# Reshaping a minibinder for a PEP-utilising enzyme mobile domain

Let us begin with the surface the binder covered: a largely nonpolar patch of helices and loops, with glutamates at its edges. It belonged to our target, a bacterial PEP-utilising enzyme mobile domain-containing protein.

The target sequence: MGVAGSPGTVKGTARVILDPTDPYALEPGDILVAPLTDPSWTPLFLTAGAVVVDVGGQRSHAVIVSRELGLPCVISVTDGTKRITDGSEIEVNGSTGEVRIL

The starting binder, 69 residues long: SSLREEVEELMLREEIFFLREMRREIKRYRKRAKSEEEFRYLYSLALRNFVEFQDYIREEMEEYLKENQ

Predicted starting complex, target first:
Amino acid sequence: MGVAGSPGTVKGTARVILDPTDPYALEPGDILVAPLTDPSWTPLFLTAGAVVVDVGGQRSHAVIVSRELGLPCVISVTDGTKRITDGSEIEVNGSTGEVRIL
Amino acid sequence: SSLREEVEELMLREEIFFLREMRREIKRYRKRAKSEEEFRYLYSLALRNFVEFQDYIREEMEEYLKENQ
Repeated sequence: MGVAGSPGTVKGTARVILDPTDPYALEPGDILVAPLTDPSWTPLFLTAGAVVVDVGGQRSHAVIVSRELGLPCVISVTDGTKRITDGSEIEVNGSTGEVRIL
Repeated sequence: SSLREEVEELMLREEIFFLREMRREIKRYRKRAKSEEEFRYLYSLALRNFVEFQDYIREEMEEYLKENQ
């Protein structure tokens, strides 16, 4: 469904976040599903168990931060914020770029 | 790259360092907490500390840029 950004596999609750204004939007271990990330999204990385973004490259904020923190990350999930239901259980494989709805 | 871009990159490095330390602390809280309630309390303190740190360094960055641009 996407492109590998940062290795690892995790299952968790998807939280579809369209803007980063609430740093408390995630519960510990929730999977951040966003259109993209930039420095204003950084507090959400404290909580996230994995990161899934609609757009991004290997040098994007989402990939850089995820790799530094050891978080699984999948990028280029076209329309992921529209296709993944907020609150659904998903599996993120940052090694293969696969995102699976459970 | 502009001065702003260079300062923003430095700030991101500082944020990543602090994030890594706070995530490490949260893992220790999970192991040491006597209950889910205690863990969530300790977790909320860590999150508040990060948000306060981030607000502080962003404020410092903006002041620096104002004085040096």

Every structure and effect that follows came from computation: plausible predictions, none verified by measurement.

The binder laid two helices across this patch. Its first faced target T42, F45, L46 and the stretch from H61 to L71; its second faced target P23, Y24, E27, P28, P43 and T47. Each trial made substitutions in the binder and was compared with the parent sequence, the best design up to that point.

## Trial 1: I16D+Y43Q

Once I16D+Y43Q was made, the predicted interaction was severely undermined, and the model could not place the binder reliably. In the first helix, I16 had rested against target V65 and E68; in the second, Y43 had covered target P28 and hydrogen-bonded to T47. Aspartate beside a glutamate might have been repelled, and glutamine lacked the ring, but either could have been responsible.

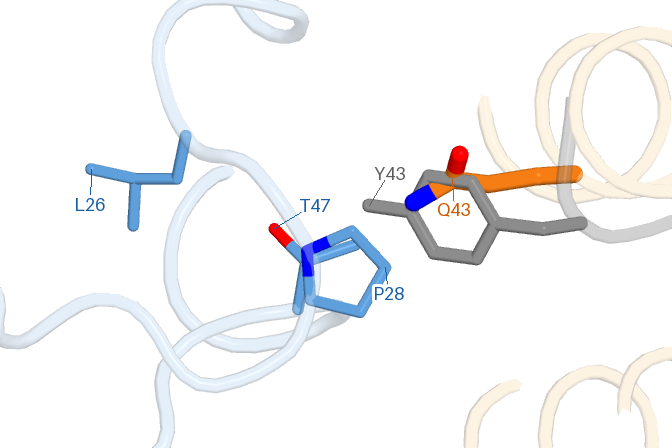
Y43Q with target L26, P28 and T47; in all close-ups the old side chain is gray, the new one orange and the target's residues blue. Only one of the repeated predictions is pictured each time, with dashes for its possible hydrogen bonds; the text goes by what most predictions agree on, which may be fewer bonds.

## Trial 2: L12Q+I16L

Once L12Q+I16L was introduced, the design became a weaker predicted binder. Binder position 12 stayed at the fringe, near target H61, and leucine at 16 met target V65 and E68 as isoleucine had. Such similar contacts left the decline unexplained.

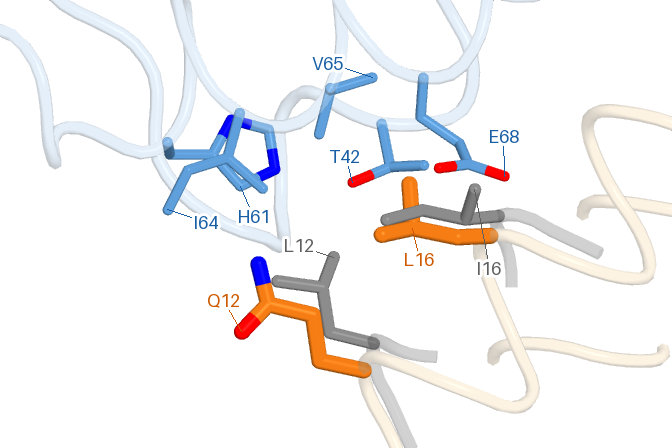
L12Q+I16L with target T42, H61, I64, V65 and E68.

## Trial 3: R58F

Per the model, binding after R58F moved neither up nor down. In the binder's second helix, R58 had only grazed target P39, and phenylalanine found no lasting partner. Binder E15 gained hydrogen bonds to target T42 and H61 while binder I16 lost target V65, for no net benefit. The starting design remained the parent.

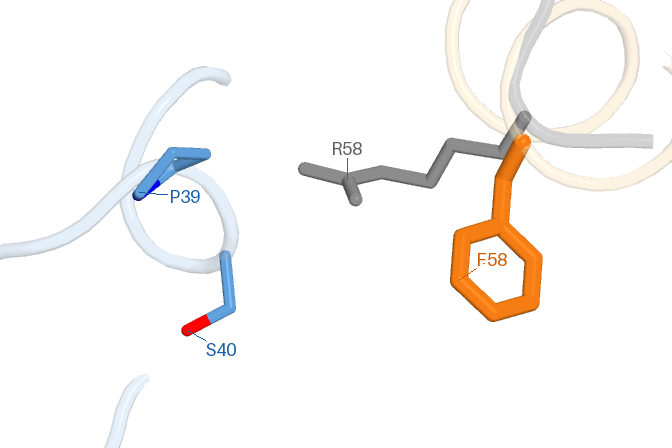
R58F with target P39 and S40.

## Trial 4: R48Q+Q54N

Once R48Q+Q54N was made, the predicted interaction was strengthened, and this became the parent sequence. Binder position 48 brushed target Y24 before and after. Binder Q54 had leaned on target P43, whereas the shorter asparagine only skimmed P39, T42 and P43. Binder E15 gained a hydrogen bond to target T42, but so it had in the previous trial, and the source of the gain stayed unclear.

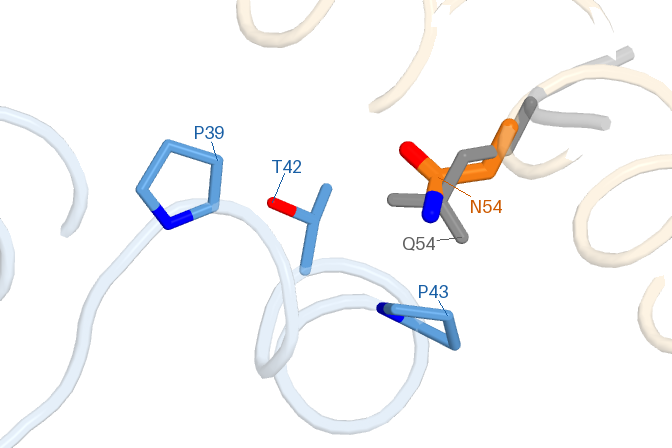
Q54N with target P39, T42 and P43.

## Trial 5: R20H+I26F

Once R20H+I26F was introduced, the design became a weaker binder in the prediction. Binder R20 had formed a salt bridge with target E68 and hydrogen-bonded to its backbone; histidine kept a hydrogen bond to E68 but no bridge. Binder I26 had touched target L46, and phenylalanine made no stable contact. Nearby, binder R23 traded backbone hydrogen bonds to target F45 and L46 for one to L69, suggesting that the first helix had shifted.

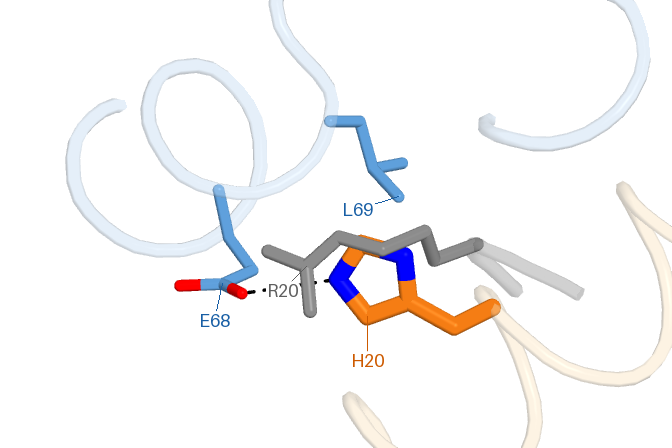
R20H with target E68 and L69.

## Trial 6: E15S+L47M

Per the model, binding after E15S+L47M moved downward. Binder E15 had lain against target T42 and hydrogen-bonded to it, while serine hardly reached it. Methionine at binder position 47 kept leucine's contacts with target Y24 and L46 and added P23. The shortened side chain or methionine's flexibility might have been costly; the pair could not separate them.

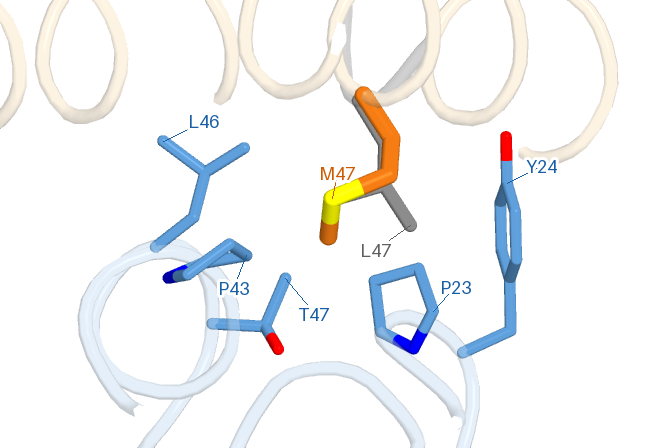
L47M with target P23, Y24, P43, L46 and T47.

## Trial 7: N54Y

Once N54Y was made, the predicted interaction was preserved as in the parent sequence, which we kept. Binder N54 had skimmed target P39, T42 and P43; tyrosine settled against T42 and hydrogen-bonded to it. Apparently this position had room for a ring but little to gain from it.

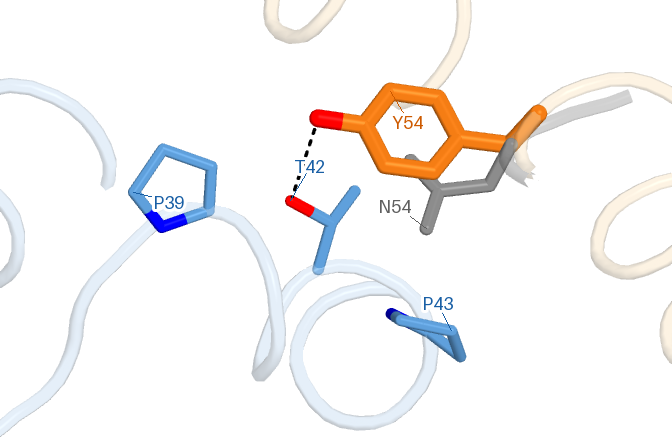
N54Y with target P39, T42 and P43.

## Trial 8: F39I

Once F39I was introduced, the design became neither a tighter nor a weaker predicted binder, and was set aside. Binder F39 had covered target P28, which isoleucine did not hold. Binder R40 took up contact with that proline, perhaps compensating, amid other gains and losses along both helices.

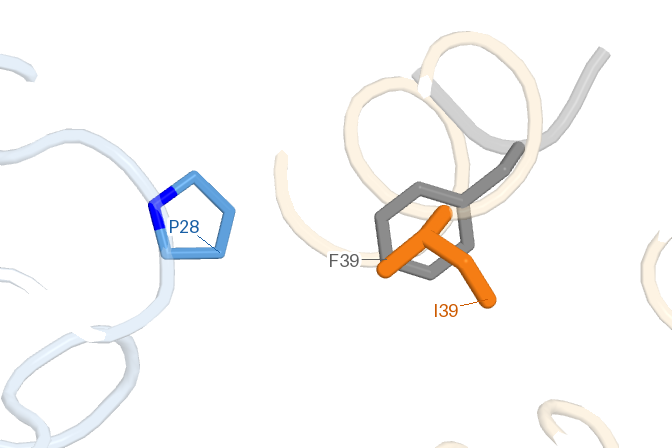
F39I with target P28.

## Trial 9: L12P+I16M

Per the model, binding after L12P+I16M moved sharply downward, leaving no dependable bound structure. Binder L12 had sat loosely by target H61, I64 and V65, and binder I16 against target E68. Proline, unable to donate a backbone hydrogen bond, probably disrupted the first helix, though methionine was not tested alone.

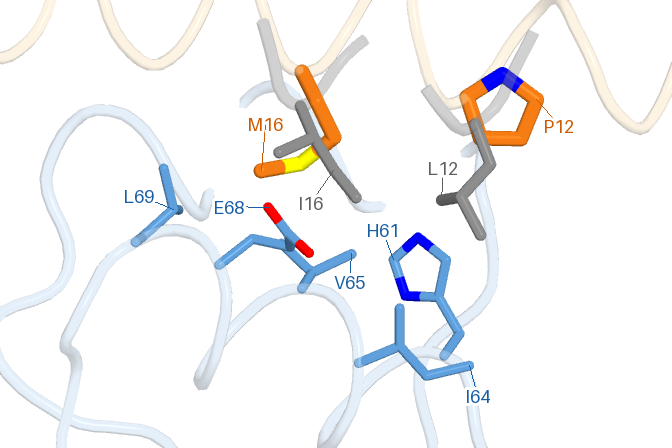
L12P+I16M with target H61, I64, V65, E68 and L69.

## Trial 10: L19A+V51I

Once L19A+V51I was made, the predicted interaction was undermined. Binder L19 had nestled among target T42, F45, L46 and L69, and alanine reached only L69. Isoleucine at binder position 51 kept valine's contact with target P23 but lost P43, and binder Y43 lost its hydrogen bond to target T47. Emptying the nonpolar hollow around leucine was a plausible, though unisolated, cause.

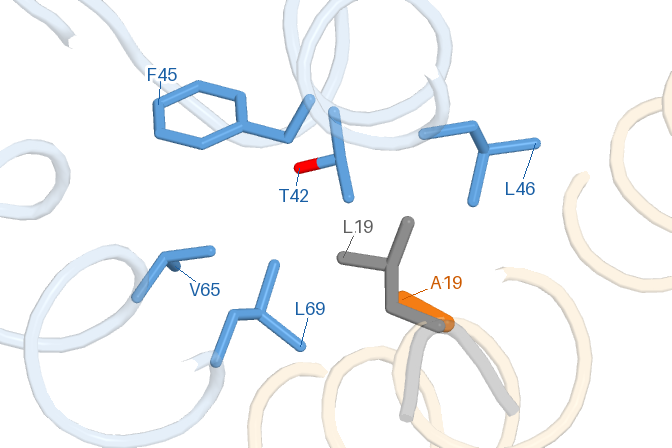
L19A with target T42, F45, L46, V65 and L69.

## Trial 11: R20A

Once R20A was introduced, the design became neither a tighter nor a weaker binder in the model, and the parent stood. Alanine gave up arginine's salt bridge and backbone hydrogen bond with target E68, merely brushing L69. Charge pairs at an edge compete with water and often contribute little. So the missing bridge alone probably did not explain R20H+I26F.

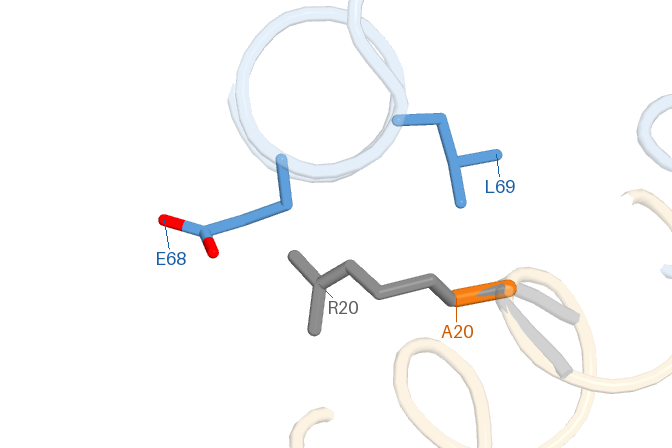
R20A with target E68 and L69.

## Trial 12: L12V+L19Q

Per the model, binding after L12V+L19Q moved steeply downward, and the binder's placement became uncertain. Glutamine at binder position 19 put a polar amide where leucine had met target F45, L46 and L69, a likely penalty. Valine at the peripheral binder position 12, less suited to a helix than leucine, could have added to it.

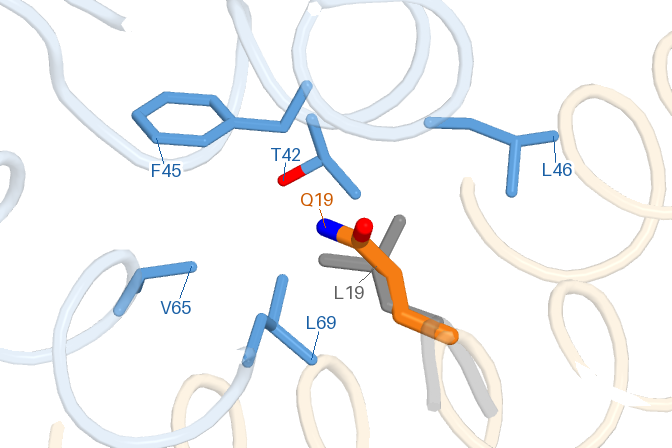
L19Q with target T42, F45, L46, V65 and L69.

## Trial 13: E15I+I16V

Once E15I+I16V was made, the predicted interaction was undermined. Isoleucine at binder position 15 could not supply glutamate's hydrogen bond to target T42 and scarcely met it. Valine at 16 still touched target E68. Either the lost bond or adjacent beta-branched residues straining the helix might have mattered.

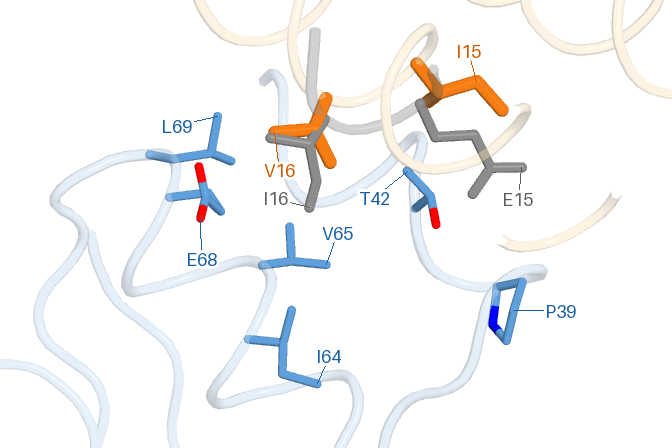
E15I+I16V with target P39, T42, I64, V65, E68 and L69.

## Trial 14: R23M+R58H

Once R23M+R58H was introduced, the design became a far weaker predicted binder, with no trustworthy docked arrangement. Binder R23 had hydrogen-bonded to the backbone of target F45, L46 and A48 while lying along L46, L69 and L71. Methionine offered length but no hydrogen-bond donor. Binder R58 had only grazed target S40 and had tolerated phenylalanine earlier, so suspicion fell on position 23.

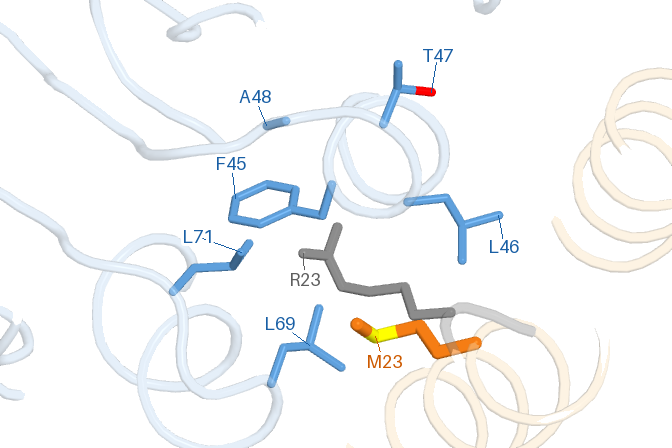
R23M with target F45, L46, T47, A48, L69 and L71.

## Trial 15: M22K

Per the model, binding after M22K moved upward, and this became the parent sequence. In the binder's first helix, lysine lay against target L46 as methionine had, while binder L47 lost touch with that residue. The contacts did not explain the gain. Possibly lysine's stem supplied the nonpolar contact while its charged tip suited water and an acidic target.

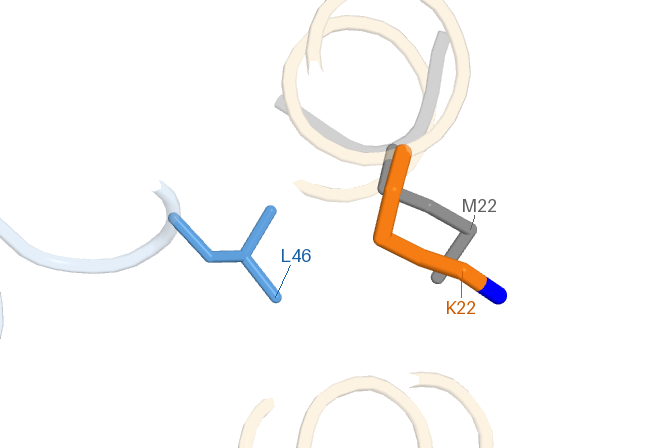
M22K with target L46.

## Trial 16: F50Y

Once F50Y was made, the predicted interaction was undermined. Binder F50 had spanned target T42, P43 and L46. Tyrosine kept P43 and L46 but lost T42, and binder E15 lost its hydrogen bonds to target T42 and H61. The added hydroxyl seemingly fitted poorly in this nonpolar spot.

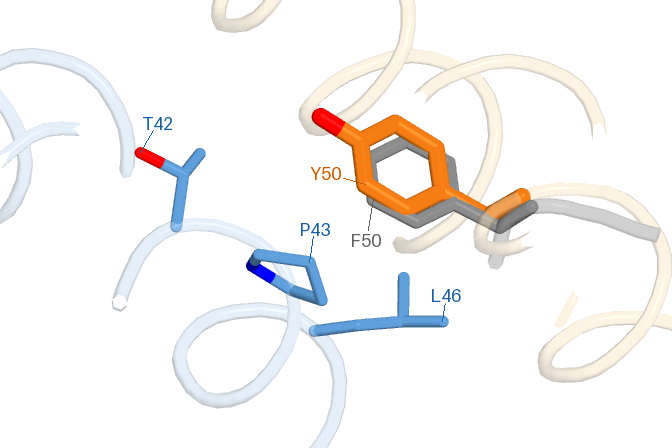
F50Y with target T42, P43 and L46.

## Trial 17: R40K+L47I

Once R40K+L47I was introduced, the design became a tighter predicted binder, and the new parent. Binder R40 had touched target P28 and formed a salt bridge with E27; lysine only brushed E27. At binder position 47, leucine had met just target Y24, whereas isoleucine also reached P23 and L46. Binder F39 regained target P28, and binder E15 lost its hydrogen bonds. Better nonpolar fit may have helped, but methionine had reached the same partners in a losing pair, so neither substitution could claim the credit.

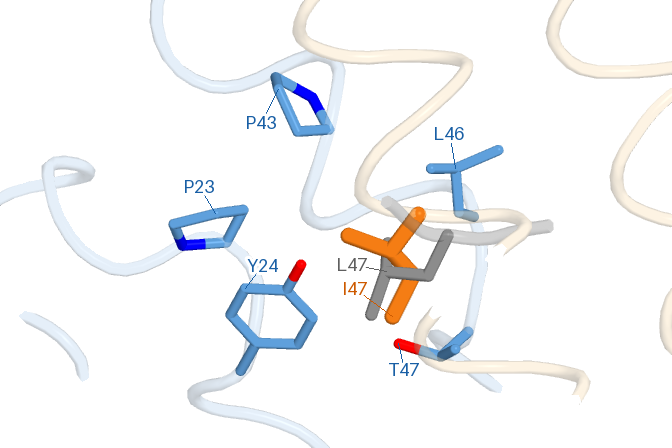
L47I with target P23, Y24, P43, L46 and T47.

## Trial 18: R23I

Per the model, binding after R23I moved far downward. Isoleucine lost all of arginine's backbone hydrogen bonds and its contacts with target L46 and L71, keeping only L69. Renewed hydrogen bonds from binder E15 did not compensate. Here position 23 changed alone, supporting the inference that it needed both reach and hydrogen-bond donors.

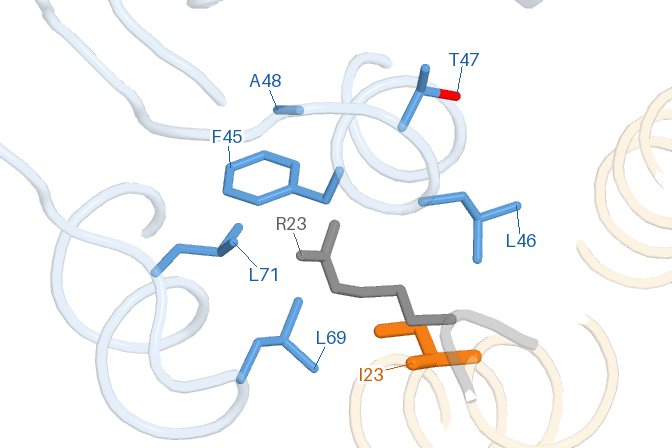
R23I with target F45, L46, T47, A48, L69 and L71.

## Trial 19: F50I+V51A

Once F50I+V51A was made, the predicted interaction was greatly undermined. Isoleucine at binder position 50 still met target T42, P43 and L46, but without phenylalanine's broad ring. Binder V51 had contacted target P23 and P43, and alanine only grazed P43. Shrinking both neighbours probably loosened the fit, in unknown shares.

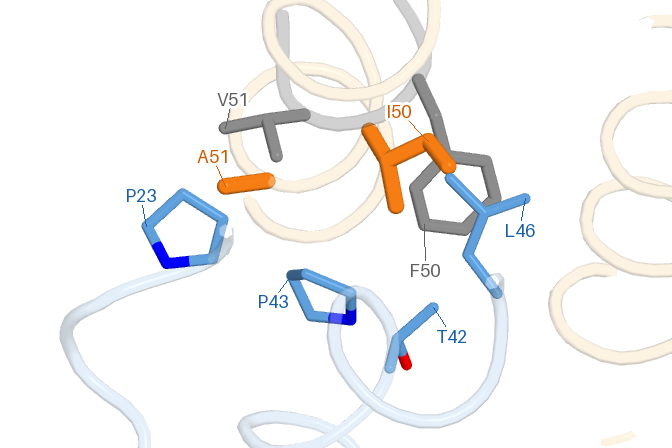
F50I+V51A with target P23, T42, P43 and L46.

## M22K+R40K+L47I+R48Q+Q54N

The best design carried these substitutions. Its predicted binding was far better than the start's, and its interface was modelled with confidence.

The final sequence: SSLREEVEELMLREEIFFLREKRREIKRYRKRAKSEEEFKYLYSLAIQNFVEFNDYIREEMEEYLKENQ

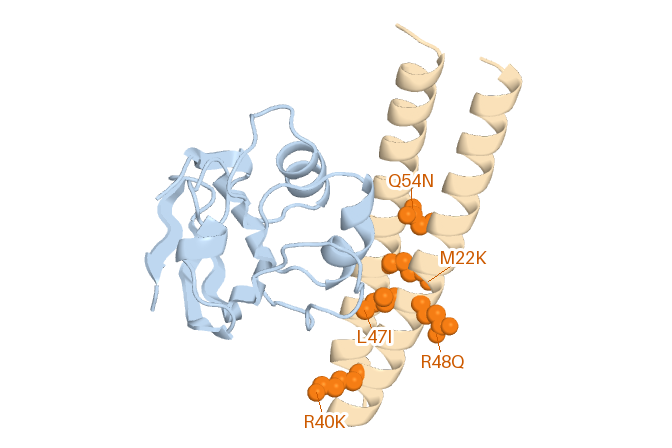
The whole final complex, with the target pale blue, the binder pale orange and side chains that differ from the start as orange spheres.

So what did this target want? Most clearly, the predictions favored arginine at binder position 23, reaching the backbone of target F45, L46 and A48. Around it they favored nonpolar side chains: phenylalanine at binder position 50 over target T42, P43 and L46 and, on the evidence of paired substitutions, leucine at 19, isoleucine at 16 and 47, valine at 51 and tyrosine at 43. Lysine was preferred to methionine at binder position 22, beside target L46.

Binder positions 20, 39, 54 and 58 tolerated change, and the salt bridges to target E27 and E68 appeared dispensable. The predictions argued against a nonpolar residue at binder position 23 or a hydroxyl on the ring at 50 and, less certainly, against smaller or polar side chains at 19, smaller ones at 50 and 51, and proline within the first helix.